Mutating a minibinder against a RES domain protein

The target was a RES domain-containing protein from a Chitinophagaceae bacterium.

Target sequence: MIVVYRFAPIQFINDLSGKGAMLFGGRWNSIGLPAVYASYTISLALVELFIHKETYQDILANQLMEITIDDTISSTIENKKLKKHWQLDAQYSQLMGNDFLTNKSSLCLQVPSAIIEEENNIVLNPQHIDFSKRVRIKKVRSFSFDNRLFKNI

Starting binder, a helical design of 64 residues: MDKLKEIVKILLELLKGLINGKVDSKFVADLFKRVEKIGPSAYKTISKVIRRFVKQDFKEQEKQ

Computed backbone of the complex, before any changes:
């Protein structure tokens, strides 16, 4: 059982279809391939949220999804095996993510964080045959952005 | 120092400052100094976030 975290706007907090990534692309997927991005910690998910939002008011419009995955990590991209400055080359990372998404041999791909080299994120494949059986939104909650409420971050 | 934890503190302090209207040049300079100590990769990414939201806050003040 793996637990991962994702911030999403209120209107999309029950959406695990990966349509946002499919429509706009992401670091590990080209346009046209659905993917669900999540982080192993709330702290890392929060940093990712700040990086991708244009206005700070948009940050306040997000809620926290707790996602459970009934699986083990079998596919991993290791930071030490990536080319220098891979964080600046979305086509390079997309080629590897596209292979995972079209291959469909595994449900999860563990990827390095482009922000903090010691940390990892996870990419989920909504087109994997076991996705609906093994991936669950366990909890959705409002998130307080007050430092005094971060007991477990 | 846990790099991730420090980045989270910086971003939440930035957000709190923006919400309460307490963002000035000294406040921003202190945030940049803290991000710089974390490392060059974090500095490049996180200072971009700080600049973006500070610039947005300045535009919000112009609506008065």
């Amino acid at each position: 059982m793996i637990v991962v975290y994702r911030f999403a706007p209120i209107q999309f907090i029950n959406d695990l279809s990966g349509k946002g990534a499919m429509l706009f692309g992401g670091r590990w997927n080209s346009i046209g391939l659905p993917a669900v991005y999540a982080s192993y910690t709330i702290s890392l998910a929060l940093v990712e949220l700040f990086i991708h939002k244009e206005t700070y008011q948009d940050i306040l419009a997000n809620q926290l999804m707790e996602i459970t995955i009934d699986d083990t990590i079998s596919s991993t991209i290791e930071n030490k095996k990536l080319k220098k400055h891979w964080q600046l080359d979305a086509q390079y990372s997309q080629l590897m993510g596209n292979d995972f998404l079209t291959n469909k041999s595994s449900l999860c791909l563990q990827v390095p964080s482009a922000i903090i080299e010691e940390e990892n994120n996870i990419v989920l494949n909504p087109q994997h045959i076991d996705f609906s059986k093994r991936v669950r939104i366990k909890k959705v909650r409002s998130f307080s952005f007050d430092n005094r409420l971060f007991k477990n971050i | 120092m846990d790099k991730l934890k420090e980045i989270v503190k910086i971003l939440l302090e930035l957000l709190k400052g923006l919400i309460n209207g307490k963002v000035d040049s000294k406040f921003v300079a202190d945030l940049f100094k803290r991000v710089e100590k974390i490392g060059p990769s974090a500095y490049k990414t996180i200072s971009k976030v700080i600049r973006r939201f500070v610039k947005q806050d300045f535009k919000e003040q112009e609506k008065q």

The site centred on a largely hydrophobic helical surface of the target, including V47, F50, I51, Y56 and L60, bordered by loops carrying K53 to T55, A114 to E119, and F145. Binder helix 1 laid a row of aliphatic side chains, from L4 to I19, along it, while helix 3 contributed T45, V49, R52, F53 and Q56. All structures and binding changes here were computed, not measured. Each candidate was made from and compared with the working design, the best so far, which was initially the starting binder.

1. With L15Y, S41T and I46E absent from the starting binder, the first candidate introduced all three (L15->Y, S41->T, I46->E) and came out far behind in the prediction. It could not be placed reliably on the target. Binder L15 had nestled among target F50, Y56, L60 and F145, where a bulkier, more polar tyrosine may fit poorly.

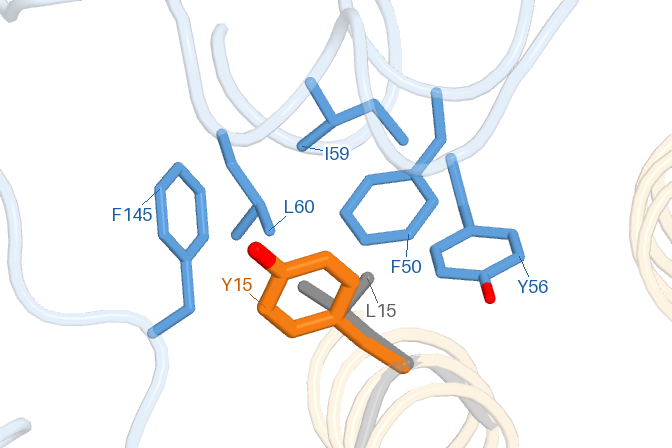
L15->Y near target F50, Y56, L60 and F145, overlaid on the earlier pose, with the old side chain gray, the new one orange and target residues blue. Throughout, dashed lines are the polar contacts of just the one model drawn; the description keeps to bonds found in a majority of the models.

2. L4->H, K9->H and R52->A greatly reduced predicted binding. Binder H4 kept the leucine's partners and added a hydrogen bond to the target L44 backbone, while position 9 stayed off the interface. Binder R52 had hydrogen-bonded to the backbone of target F50, I51 and K53, which the alanine side chain cannot do, and that loss may have contributed.

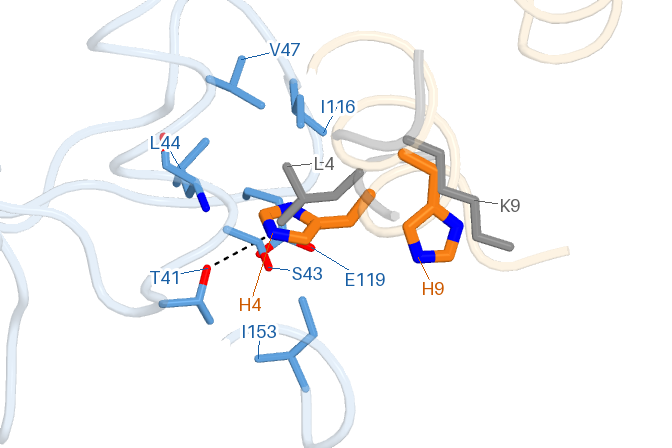
L4->H and K9->H, with target S43, L44, I116 and I153.

3. The candidate carrying I19->V, S41->E and R52->N underperformed in silico. Binder N52 made no lasting contact, and position 19 shifted from target L60 to Y56. Binder E41 also brought a negative charge close to target E117, a plausible source of repulsion.

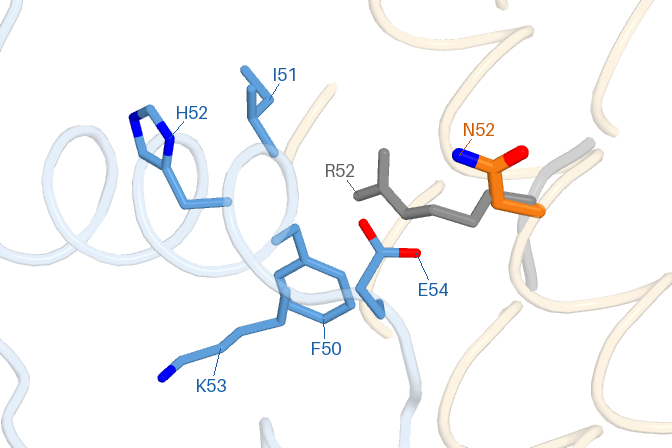
R52->N beside target residues F50 to E54.

4. Predicted binding was sharply reduced by L11->V, L18->I, R52->I and E60->N. Binder L11 had rested on target V47 and F50, and binder L18 on target Y56. Beta-branched replacements are less comfortable in helices, but without a trustworthy model of the complex the cause remained open.

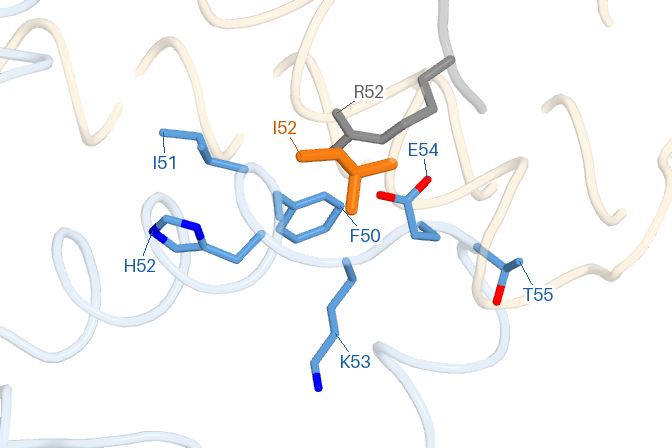
R52->I near target F50 to T55, with the variant superimposed on the earlier pose.

5. L4->G, L18->A and E60->I underperformed by a wide margin in silico. Binder L4 had fitted against target S43, L44 and I116, whereas glycine only grazed the area and probably loosened the helix. Binder A18 still reached target Y56, but binder L15 and I19 both lost target L60.

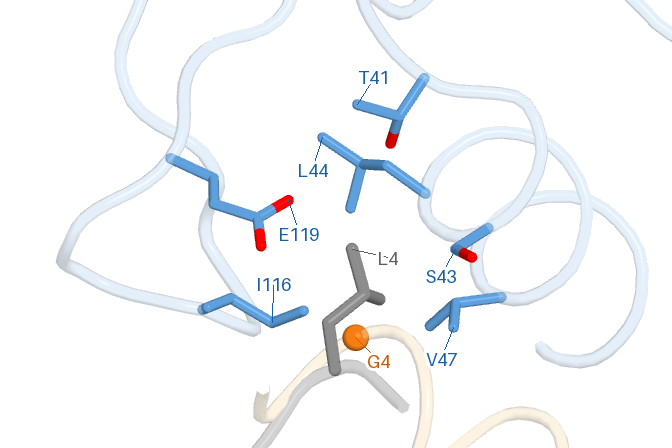
L4->G among target S43, L44, V47 and I116.

6. Together, K5->A, L18->F, I46->M and R52->K came out behind in the prediction. Binder K52 reproduced the arginine's hydrogen bonds, and binder F18 stayed on target Y56. The other positions gave up only glancing contacts, so the interface offered no clear explanation.

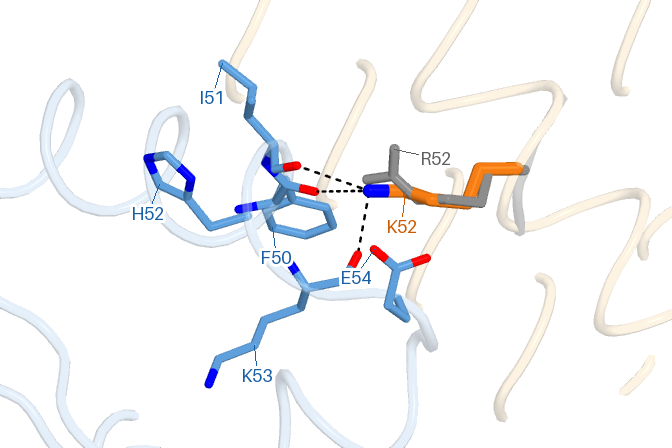
R52->K with target F50, I51, K53 and E54.

7. S41->N, K44->R and F53->L improved predicted binding, and this candidate became the working design. Binder N41 now met target Q87, and binder R44 settled against target L88, which the lysine had only brushed. Binder L53 kept target F50, T55 and I59 but gave up K53, E54 and Y56. Binder T45 and I46 also gained target I115, and binder K3 gained I116. Helix 3 may have seated better, though no single mutation could be credited.

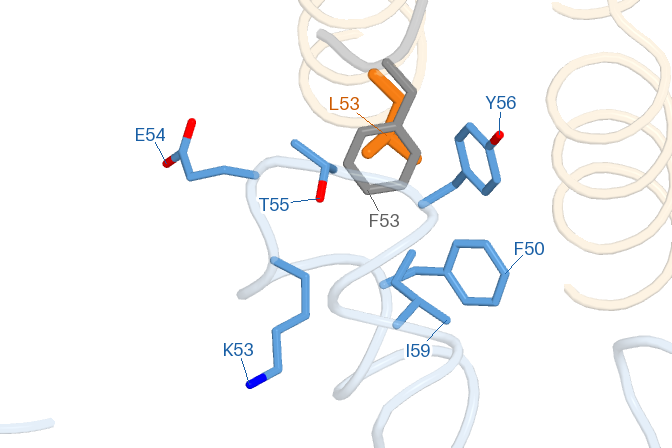
F53->L against target F50, T55, Y56 and I59.

8. The combination of K3->M, L4->T, R44->D and Q56->M reduced predicted binding. Binder M3 lost the lysine's salt bridge to target E118, and binder D44 lost target L88. Binder T4 hydrogen-bonded to target E119 but no longer reached I116, and helix 3 released target Q87 and I115. The new bond apparently could not compensate.

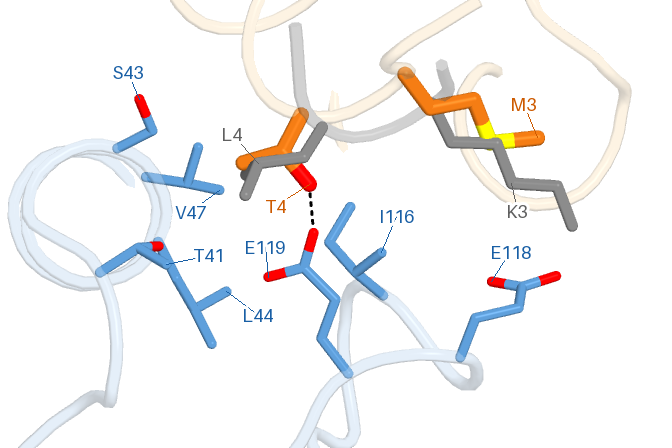
L4->T and K3->M near target S43, I116, E118 and E119.

9. With L4->Y, L18->M, R44->F and V49->T, the binder fell far behind in the prediction. Binder Y4 added hydrogen bonds to target T41 and the L44 backbone, and binder M18 kept target Y56. However, binder F44 lost target L88 and binder T49 lost target I51, suggesting poorer packing along helix 3.

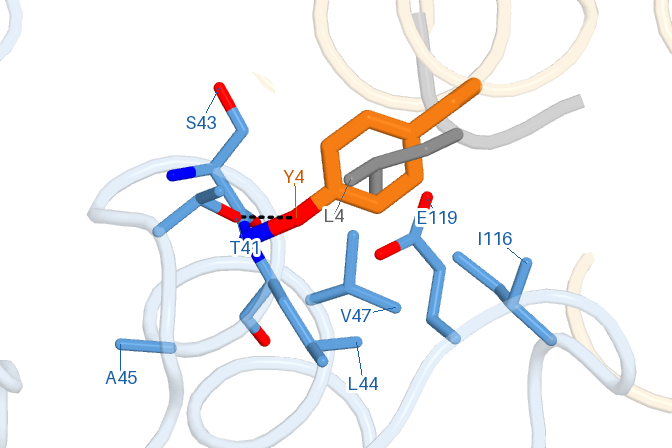
L4->Y beside target T41, S43, L44 and I116.

10. K16->N, E36->K and K55->R left predicted binding essentially unchanged and were not carried forward. None of the original side chains held the target consistently, and afterwards only binder N16 skimmed target N147. That fits positions lying outside the main interface.

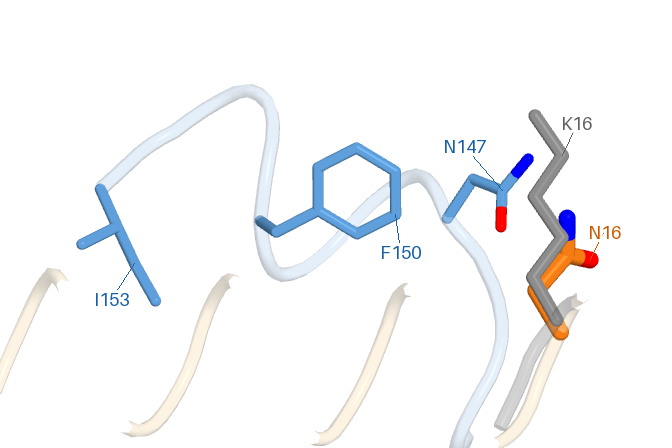
K16->N with target N147, F150 and I153.

11. The candidate with L4->F, K16->S, I46->G and L53->F underperformed heavily in silico. Binder F4 kept the leucine's partners, but neighbouring K3 lost its salt bridge to target E118, perhaps displaced by the ring. Binder G46 lost target I115 and may have destabilised helix 3. Binder F53 regained target K53 and Y56 while losing F50.

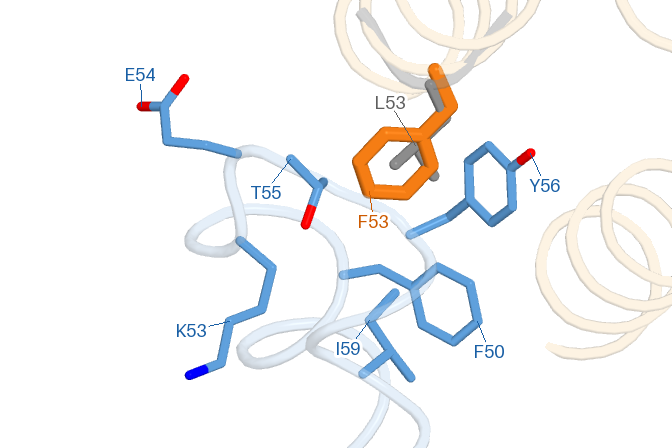
L53->F among target F50, K53, T55, Y56 and I59.

12. I7->M, K16->A, N41->V and T45->N came out behind in the prediction. Binder M7 still lay on target V47 and I116, so helix 3 looked the likelier cause. There, binder V41 lost target Q87, and binder N45 only grazed target I51 and I115, against which the threonine had packed.

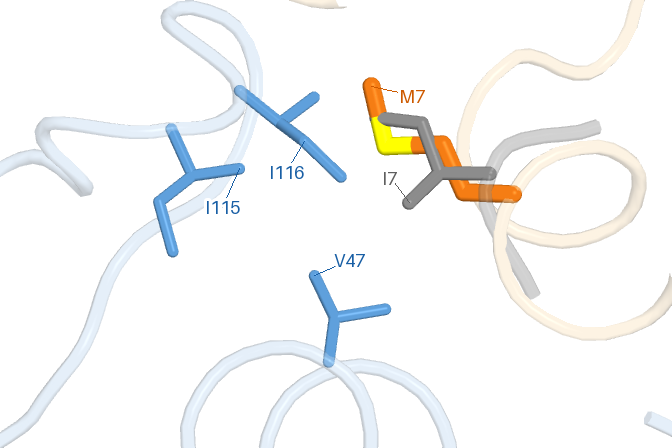
I7->M next to target V47, I115 and I116.

13. A large reduction in predicted binding followed I7->M, L15->F, N20->K and A42->W. Binder F15 added target I59 to the leucine's partners, and binder W42 reached target I116. Yet binder K3, N41 and R44 lost their packing against target I116, Q87 and L88, respectively, as though the added bulk had propped that side away.

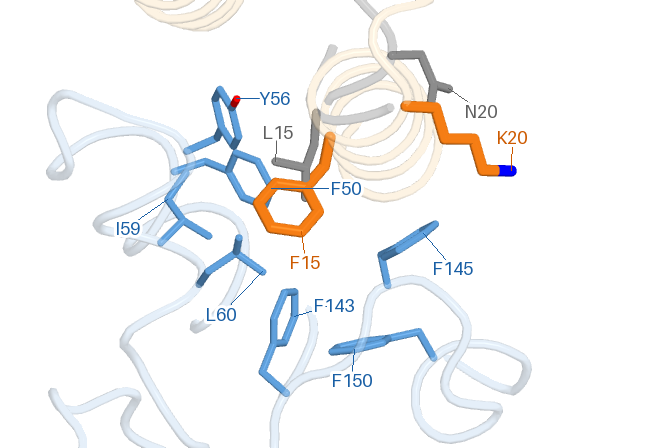
L15->F and N20->K, with target F50, Y56, I59, L60 and F145.

14. I19->F, N41->F, R52->A and L53->S put the candidate far behind in the prediction. Binder F41 spread across target Q87, L88, A114 and I115, but binder F19 lost target Y56 and L60. Binder A52 and S53 merely brushed target E54, so backbone hydrogen bonds and neighbouring hydrophobic packing vanished together, probably outweighing the gain.

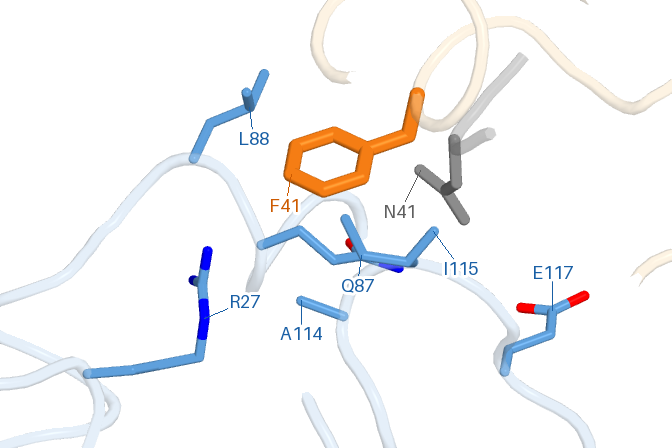
N41->F near target Q87, L88, A114 and I115.

15. The set A42->E, V49->Y and R52->L strongly underperformed in silico, and the binder adopted a different pose. Binder V49 had sat on target F50 and I51, whereas tyrosine met V47, F50 and I115. Binder L52 also moved to target I115, without the arginine's hydrogen bonds. Crowding at position 49 may have encouraged the shift.

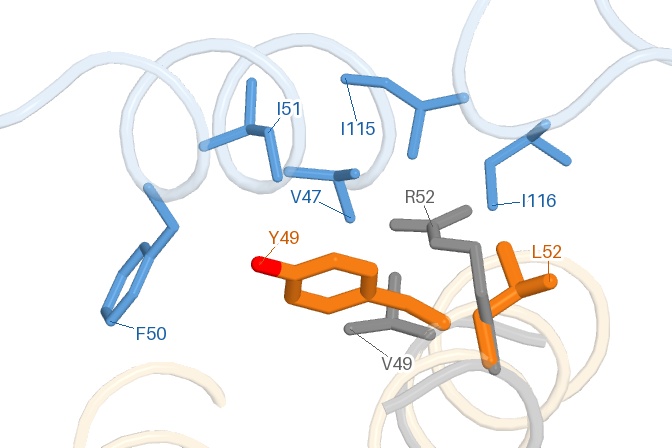
V49->Y and R52->L near target V47, F50, I51 and I115, with the old binder overlaid on the new pose.

16. Predicted binding was reduced with L11->F, K16->P and A42->V. The mutated positions kept much the same contacts, but binder K3, L15 and N41 lost target I116, L60 and Q87, respectively. Proline interrupts helical hydrogen bonding, so a distorted helix 1 was one plausible reason.

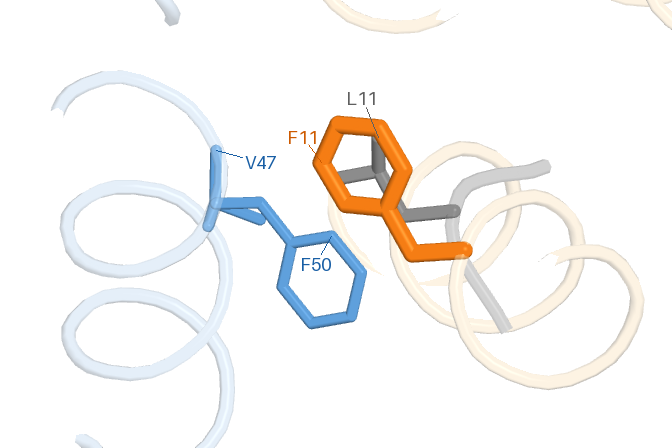
L11->F against target V47 and F50.

17. K5->E, T45->A, Q56->N and E62->A came out ahead in the prediction, giving a new working design. Binder Q56 had leaned on target T55, while the shorter asparagine hydrogen-bonded to both the side chain and backbone of target E54. Binder A45 lost target I51 but kept I115, and binder A42 gained a backbone-to-backbone hydrogen bond with that same I115, possibly because alanine allowed a closer approach. Binder positions 5 and 62 stayed off the interface, and individual contributions could not be separated.

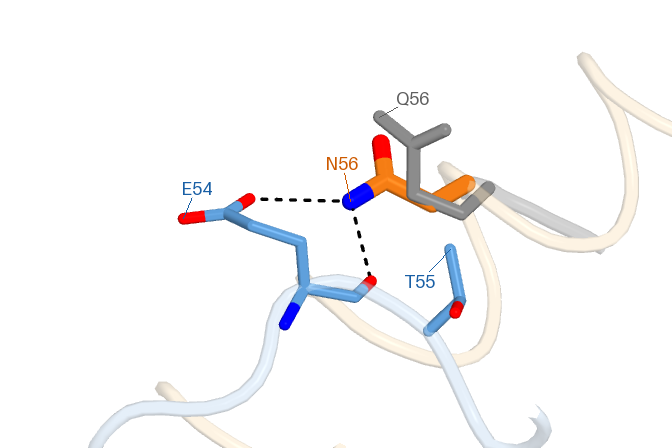
Q56->N beside target E54 and T55.

18. With I7->V, R52->E, L53->F and D57->Y, predicted binding was about unchanged, and the working design stood. Binder V7 kept target V47 and I116. Binder E52 lost the arginine's hydrogen bonds, while binder F53 added target K53, E54 and Y56 to its partners. The broader aromatic packing may have offset the polar losses.

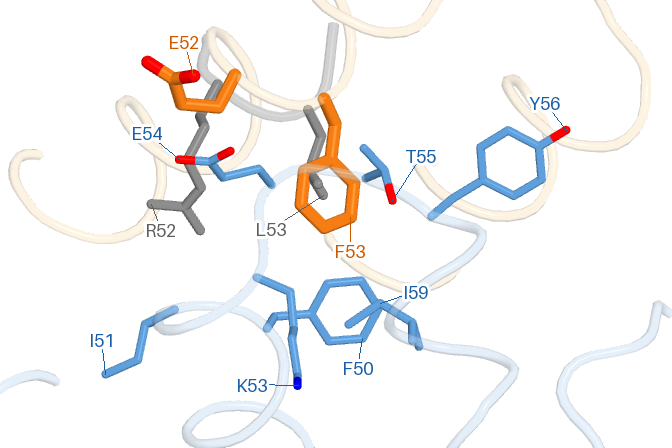
L53->F and R52->E, with target F50, I51, K53, E54 and Y56.

The best design overall was candidate 17, which outperformed the starting binder in silico and had a confidently predicted interface. It carried S41->N, K44->R and F53->L, followed by K5->E, T45->A, Q56->N and E62->A.

Final sequence: MDKLEEIVKILLELLKGLINGKVDSKFVADLFKRVEKIGPNAYRAISKVIRRLVKNDFKEQAKQ

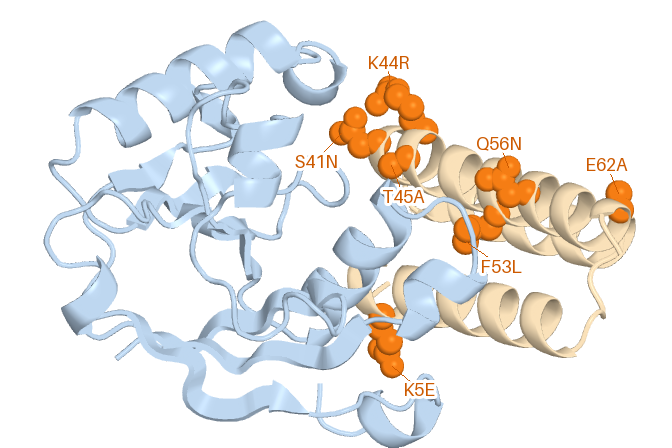
The final complex, with the target pale blue, the binder pale orange and side chains that differ from the start as orange spheres.

For this target, the predictions favored an aliphatic face on binder helix 1, made of L4, I7, V8, L11, L12, L15, L18 and I19, covering the target from L44 and I116 across F50 to Y56 and L60. Binder K3 supplied a positive charge beside target E118. Every candidate that replaced binder L4 or L15 fell behind, although always alongside other mutations.

On binder helix 3, the predictions favored N41 and R44 against target Q87 and L88, small residues at 42 and 45 beside target I115, and aliphatic side chains at 46, 49 and 53, with phenylalanine also workable at 53. Binder R52 and N56 offered hydrogen bonds to the target stretch from F50 to E54, though one combination tolerated losing the arginine. The changes to avoid, as far as grouped mutations could show, were glycine or proline within the helices, aromatic bulk at binder positions 4, 15, 42 and 49, and an acidic side chain next to target E117.